# Mutating a minibinder against a DUF1905 protein

The starting design is a 72-residue minibinder that lays its third helix and the preceding loop across helices of its target, a DUF1905 domain-containing protein from Mycobacteriales.

Target: MDVDLVAAAAPRSDQINADDLIGGPQIVTITEVRKGNSDQPVEIVTAEFGPGRPYRPGKSMLRVLIEVWGKKSGTYVGRKLVIYRDPEITFGPSKVGGIRISHMSNLDKAKSIPLTKTRGKKELFRVEPLPDAPPTITNEQAAEIAEGISQAANRDELNEIAAQLKTFDLAVHRDPLFELWKARLAELENPQIQEPGESATTEGDSQ

Starting binder: MRELLYDFDRLLENPDAARAFLRYLMEEYPRLFRGLDNIDVDKASREKLEALFNIMRALIFRAYPEYRRYRR

In silico complex, binder last:
Amino acid sequence: MDVDLVAAAAPRSDQINADDLIGGPQIVTITEVRKGNSDQPVEIVTAEFGPGRPYRPGKSMLRVLIEVWGKKSGTYVGRKLVIYRDPEITFGPSKVGGIRISHMSNLDKAKSIPLTKTRGKKELFRVEPLPDAPPTITNEQAAEIAEGISQAANRDELNEIAAQLKTFDLAVHRDPLFELWKARLAELENPQIQEPGESATTEGDSQ
Amino acid sequence: MRELLYDFDRLLENPDAARAFLRYLMEEYPRLFRGLDNIDVDKASREKLEALFNIMRALIFRAYPEYRRYRR
């Protein structure tokens, strides 16, 4: 069997690229900070992308990291970032855009950091706090919320329950609670859900 | 079935029996558990079966409070 020399010569991605974020911002959890190369001296390994695909911040984002979290890179392990694609940044040969940080954990309030935007121009770059992970829901809390879903009288009460659910890591309870919530909403929006037929004019027929 | 509401941990020693019991409950109380029938109990982990039962038991006890006091 011949080796595919074209595939073997193709560049392999050894970092997070802005194109990985074209679908929107992503939350990443830092597992390691290590030395990079002369152009990108820091590699940030994340659980979500794995050790073969670190985030290599440029100078501006490295300054943001230092300004918010300090210079002791060991303290970064376990902390979270929200990274996103900024299409106005060019880095690397065929890439359009760059990676910026919108939110950082372990930050009490938003911070504005002066950065050099382009030659001779400066901007204030704003980073928002990323709250700590929500507490894991207990079995007793999940049961109480399930009872509340069954008793909800209208959409407003279900929306309040949805807001309550957002305060938890639902863990294994996510699917049961979500399915109950959707079924109750459909029942309230269409009280004759068991019978086939067009009946009520309601906003949001399902979900 | 009342005894199984208090002894689901024993059913989990045989996961197929636990799955069958949860399906039986969904078939017996389809309005009470509407929505939960979308969950594939045959593929659910042990932890998910426990979570599902925890919720289903709470809904049964609310709808049929006479089941709460049936323990000897």

The binder's Leu36, Leu52, Ile55 and Leu59 cover a nonpolar patch formed by the target's Ala146, Pro176, Leu177 and Leu180, while Arg34, Lys48 and Arg62 meet acidic residues around it. Throughout, residues numbered up to 72 are the binder's, and higher ones are the target's. All structures and outcomes come from comparing computed predictions, with nothing measured.

1. Problem: Gly35, which grazes Glu179 and Ala183, goes to Lys, and Ala51, which rests on Val172 and His173, goes to Leu. Is this variant predicted to bind more tightly than the starting design? Solution: No, far less tightly. No reliable binding pose emerges. Either larger side chain could crowd the interface, but their effects cannot be separated.

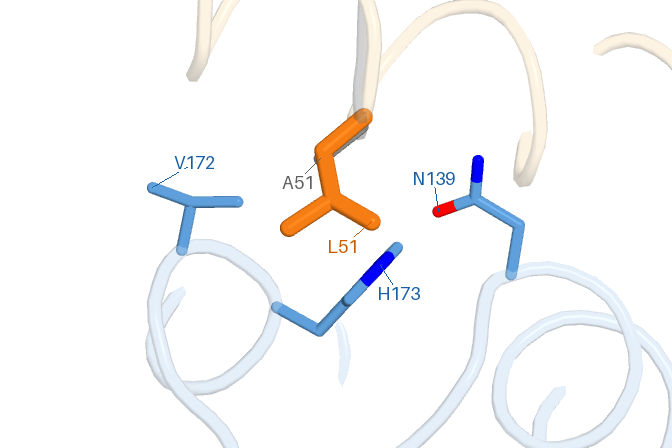
Ala51 to Leu, overlaid on the earlier pose near Asn139, Val172 and His173, with the old side chain gray, the new one orange and target residues blue. Dashes in these pictures mark polar contacts in a single prediction; only those that persist from model to model count as bonds in the text.

2. Problem: Loop residue Arg34 touches Ala183 and forms a salt bridge with Glu187. Evaluate Arg34 to His: better, worse or equivalent predicted binder? Solution: Much worse, with no dependable pose. Histidine is shorter and mostly neutral, so it probably cannot replace the charge pairing.

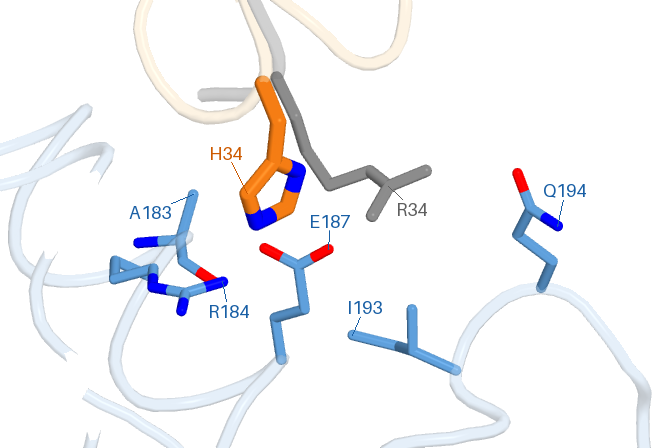
Arg34 to His, overlaid on the earlier pose near Ala183 and Glu187.

3. Problem: Arg31, in the same loop, hydrogen-bonds to Gln194. Tell me whether Arg31 to Leu affects predicted binding. Solution: It seems to: binding weakens sharply, and the binder's placement becomes uncertain. A nonpolar side chain may be a poor match for this polar stretch of the target.

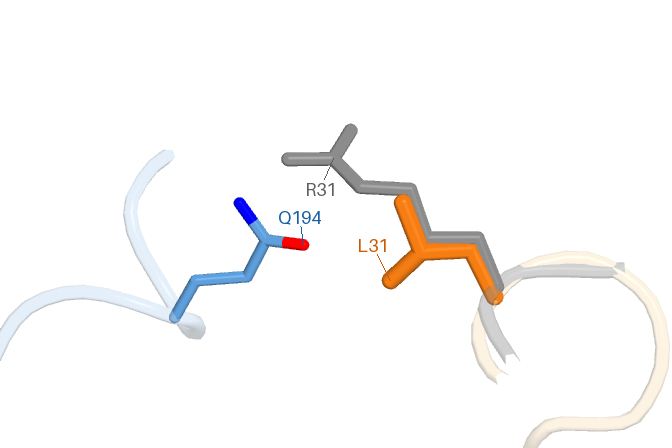
Arg31 to Leu, overlaid on the earlier pose beside Gln194.

4. Problem: Arg31 contacts Gln194, and Leu36 lies against Pro176 and Leu180. Should Arg31 to His with Leu36 to Phe go into affinity maturation? Solution: No; the pair seems to undermine predicted binding badly, leaving no clear pose. Lost charge or aromatic bulk could be responsible.

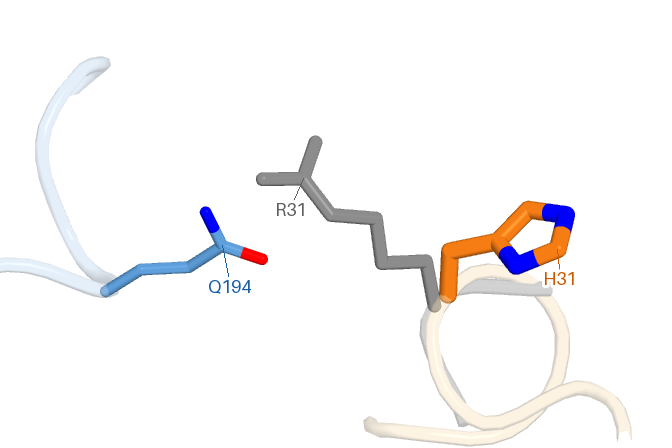
Arg31 to His, overlaid on the earlier pose beside Gln194.

5. Problem: Arg46, in helix 3, has no consistent target contact. True or false: Arg46 to Lys would favor predicted binding. Solution: True, by a wide margin, and this becomes the best design so far. Lys46 makes no lasting contact either. Elsewhere, Ile55 gains contact with His173, and Arg31 loses its hydrogen bond to Gln194. These contacts do not readily explain the gain.

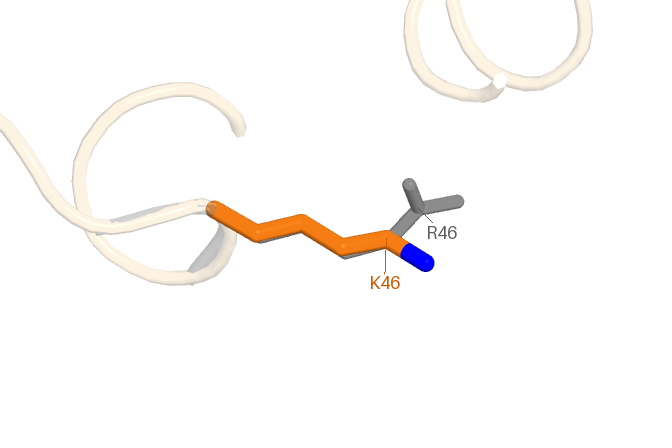
Arg46 to Lys, with no target residue close enough to draw.

6. Problem: With Lys46 carried forward, Leu5, off the interface in helix 1, goes to Phe, and Ala58, against Ala143 and Glu147, goes to Val. Is tighter binding expected? Solution: No, much weaker. Phe5 has no regular partner, Val58 keeps the same neighbors, and Ile55 loses His173. Valine's branch may nudge helix 3, or phenylalanine may disturb the binder's fold.

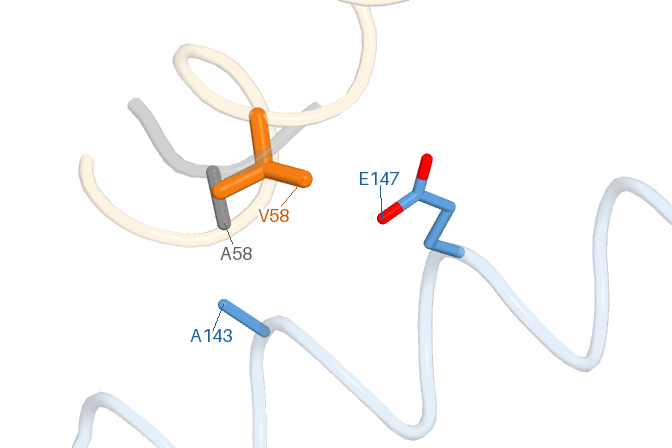
Ala58 to Val beside Ala143 and Glu147.

7. Problem: Arg62, in helix 3, touches Gln151 and forms a salt bridge with Glu147. Is Arg62 to Asp predicted to make a better, worse or equivalent binder? Solution: A far worse one, without a trustworthy pose. Aspartate likely turns attraction to Glu147 into repulsion.

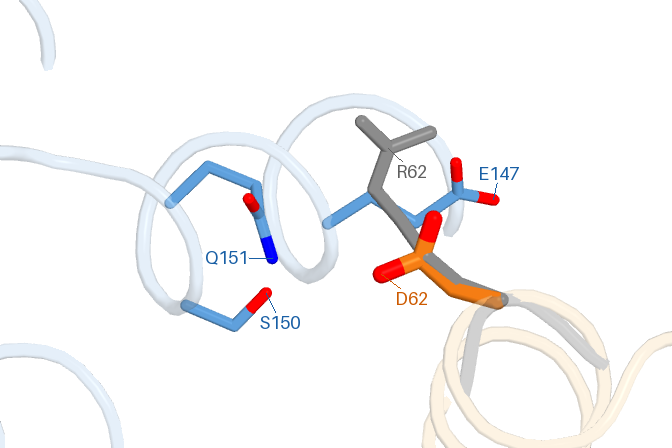
Arg62 to Asp, overlaid on the earlier pose near Glu147, Ser150 and Gln151.

8. Problem: Ile55 nestles among Ala146, His173, Pro176 and Leu177, while Ala58 meets Ala143 and Glu147. Does Ile55 to Met with Ala58 to Asn affect modelled binding? Solution: It seems to: binding weakens greatly, and the contacts become uncertain. This snug surface may not accommodate the longer methionine, the polar asparagine, or both.

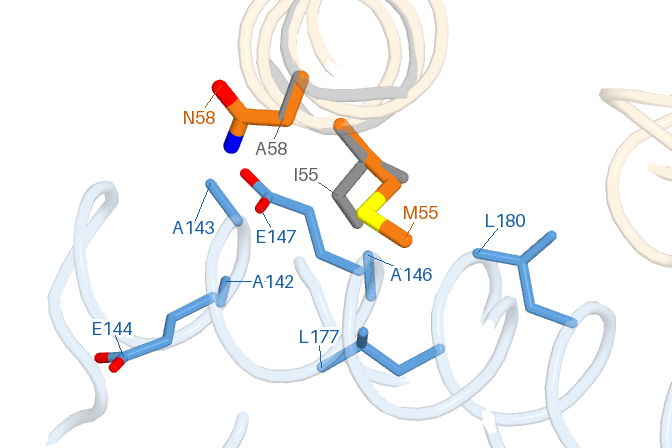
Ile55 to Met and Ala58 to Asn, overlaid on the earlier pose near Ala143, Ala146, Glu147 and Leu177.

9. Problem: Glu47, in helix 3, now only brushes Val172. Should Glu47 to Trp be taken forward? Solution: No; predicted binding falls steeply, with no settled pose. Losing so light a contact hardly explains that, though tryptophan may be too bulky here.

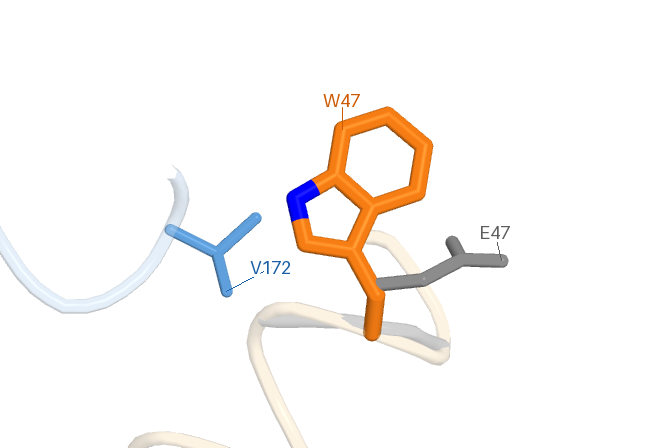
Glu47 to Trp, overlaid on the earlier pose beside Val172.

10. Problem: Leu36 covers Pro176 and Leu180. True or false: Leu36 to Asn would favor predicted binding. Solution: False; it would strongly disfavor it, and no convincing complex forms. A polar amide is probably a poor cover for these nonpolar residues.

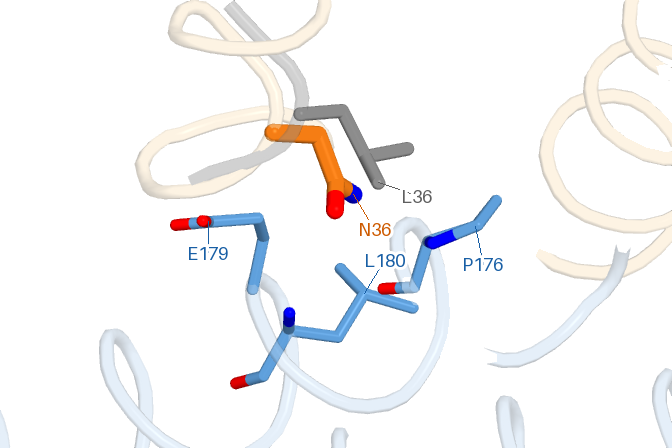
Leu36 to Asn, overlaid on the earlier pose near Pro176, Glu179 and Leu180.

11. Problem: Arg62 reaches Glu147 and Gln151. Is the Arg62 to Ser variant expected to bind more tightly than the best design so far? Solution: No, far less tightly, and its pose is unreliable. Serine adds no negative charge, which suggests that losing arginine's reach and positive charge is itself costly.

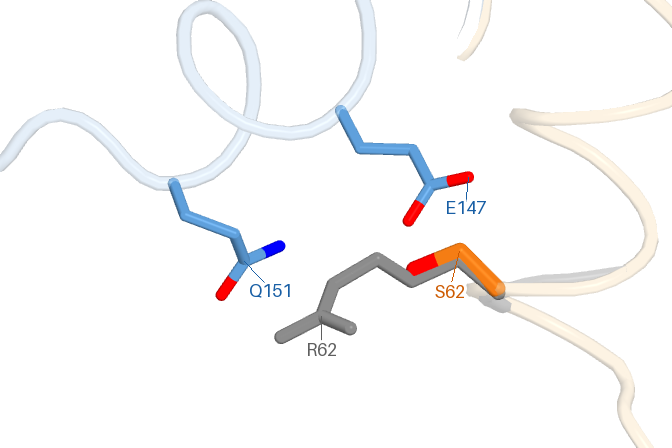
Arg62 to Ser, overlaid on the earlier pose near Glu147 and Gln151.

12. Problem: Neither Glu28 in helix 2 nor Leu32 in the following loop regularly touches the target. Evaluate Glu28 to Arg with Leu32 to Thr: better, worse or equivalent? Solution: A better predicted binder, so both mutations join Lys46 in the best design so far. The pose shifts. Arg28 hydrogen-bonds to the Ser199 backbone, and Thr32 to Glu198, including through backbone. Tyr29 and Arg31 also gain contact with Glu198. Positive charge and a hydroxyl plausibly suit this acidic target loop, though neither mutation can be credited alone.

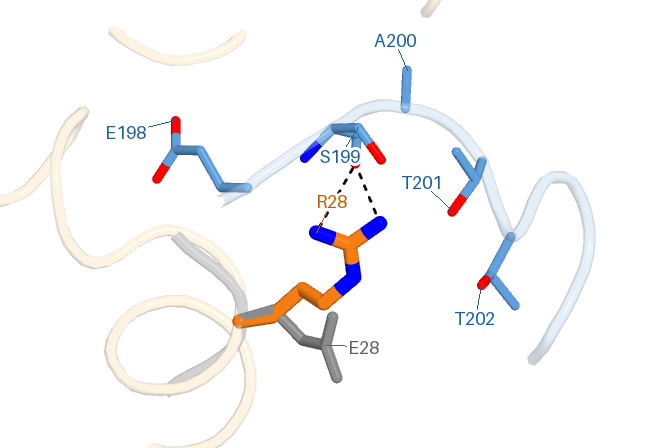
Glu28 to Arg near Glu198, Ser199 and Ala200, with the old binder overlaid on the new pose.

13. Problem: Gly35 skims Glu179 and Ala183, and Arg62 still meets Glu147 and Gln151. Tell me whether Gly35 to His with Arg62 to Thr affects predicted binding. Solution: It seems to: binding weakens severely, with no clear placement. Losing the salt bridge could be enough, so histidine's share is unknown.

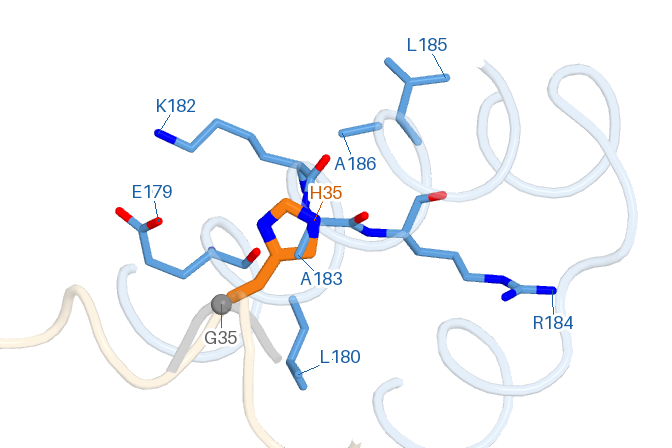
Gly35 to His, overlaid on the earlier pose near Glu179 and Ala183.

14. Problem: Pro15, in helix 2, lacks a steady target partner, while Lys48 forms a salt bridge with Asp175. Should Pro15 to Lys with Lys48 to Glu go into affinity maturation? Solution: Optional; predicted binding seems about the same, and neither is kept. Glu48 touches Val172, and Arg31 gains a hydrogen bond to the Glu195 backbone, while Arg34 loses packing with Glu195 and Leu52 with Pro176. The Asp175 bridge may be dispensable, or its loss offset.

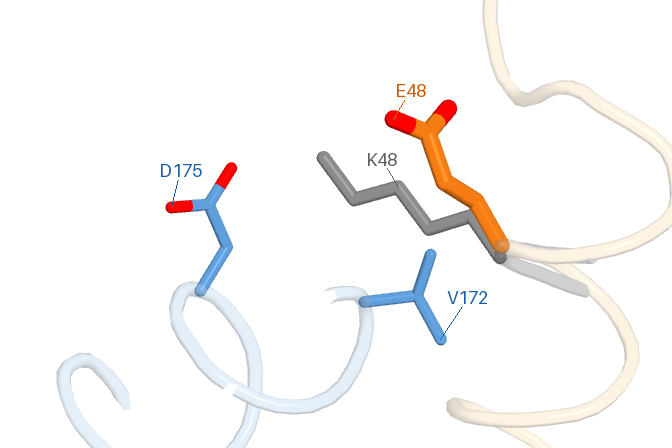
Lys48 to Glu near Val172 and Asp175.

15. Problem: Leu52, in helix 3, leans on Pro176. True or false: Leu52 to Lys would favor modelled binding. Solution: False; it would greatly disfavor it. Lys52 holds no stable contact, and Arg28, Tyr29 and Arg34 lose contacts with the target's acidic loop. Since variant 14 tolerates losing the Pro176 contact, the likelier trouble is placing a charge in nonpolar surroundings.

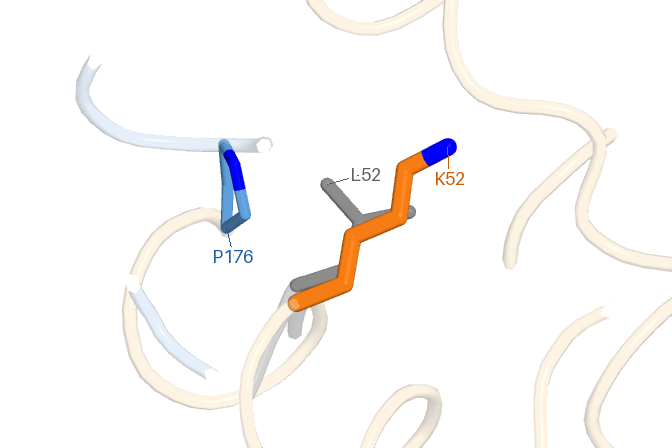
Leu52 to Lys beside Pro176.

16. Problem: Asn54, in helix 3, hydrogen-bonds to His173 and the Asn139 backbone. Is the Asn54 to Ser variant predicted to bind more tightly? Solution: No, about as tightly, and Asn54 stays. Ser54 touches Asn139 but makes neither bond. Nearby packing is rearranged: Ile55 gains Ala142, for example, while Ala51 loses Val172. Those hydrogen bonds may add little, since water can satisfy the same groups.

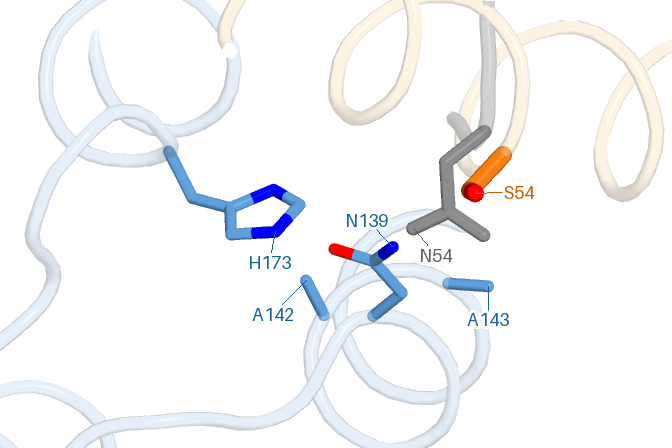
Asn54 to Ser near Asn139, Ala142 and His173.

17. Problem: Met1 lightly touches Asp205 and Ser206, and Arg62 pairs with Glu147. Evaluate Met1 to Thr with Arg62 to Asn: better, worse or equivalent? Solution: A worse predicted binder. Thr1 has no persistent contact, and Asn62 only grazes Ser150 and Gln151. Arg28 loses its bond to Ser199, and Arg34 its contact with Ala183. The missing salt bridge is the likely cause, in line with the other Arg62 mutations, though Thr1 may contribute.

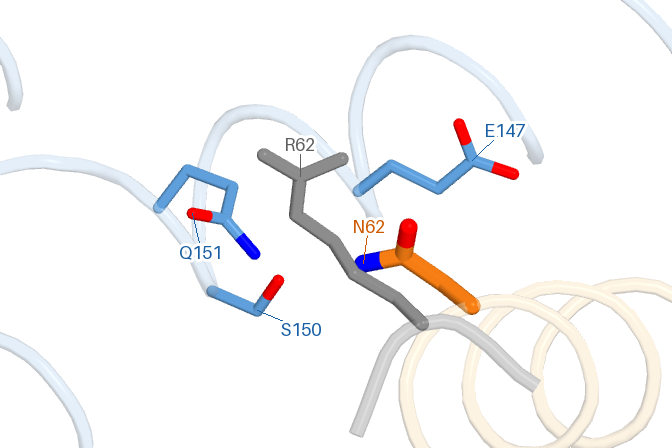
Arg62 to Asn near Glu147, Ser150 and Gln151.

18. Problem: Tyr24, in helix 2, brushes Asp205 and Gln207, while Ile55 sits among Ala146, His173, Pro176 and Leu177. Does Tyr24 to Phe with Ile55 to Glu affect predicted binding? Solution: It seems to: binding weakens drastically, leaving no credible pose. Burying a carboxylate in the nonpolar patch is the probable cost, although neither mutation is tested alone.

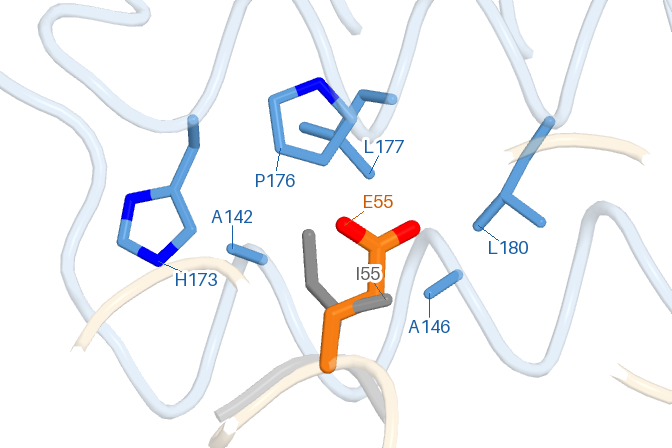
Ile55 to Glu, overlaid on the earlier pose near Ala146, His173, Pro176 and Leu177.

The best design overall is variant 12, which carries Glu28 to Arg, Leu32 to Thr and Arg46 to Lys. Its modelled interface is confident, and it is predicted to bind far better than the start.

Final binder: MRELLYDFDRLLENPDAARAFLRYLMERYPRTFRGLDNIDVDKASKEKLEALFNIMRALIFRAYPEYRRYRR

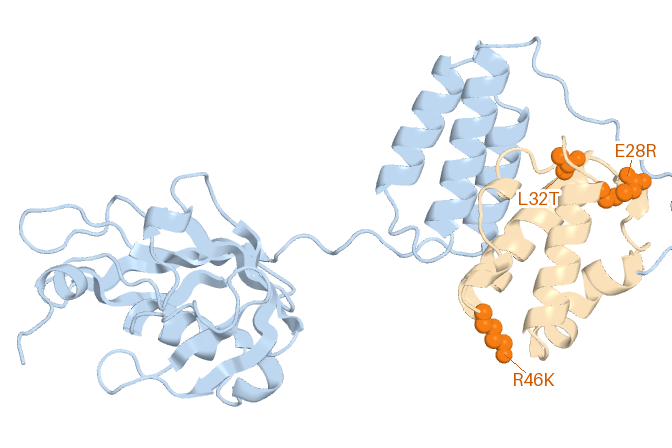
The final complex, with the target pale blue, the binder pale orange and the side chains that differ from the start as orange spheres.

Against this target, the predictions favor a nonpolar center bordered by positive and polar side chains. Leu36, Leu52 and Ile55 cover the patch around the target's Pro176, alongside the untested Leu59. Long, positive arginines suit binder position 62, facing Glu147, and positions 31 and 34, facing Glu187, Glu195 and Glu198. Arg28 and Thr32 together extend the interface along the acidic loop, and lysine is favored at 46 for reasons the contacts leave unclear.

The predictions disfavor polar or charged residues in the center, shorter replacements for Arg31, Arg34 or Arg62, and tryptophan at 47. Small residues look safest at 35, 51 and 58, although that evidence comes only from paired mutations. Lys48 and Asn54 appear more tolerant of change.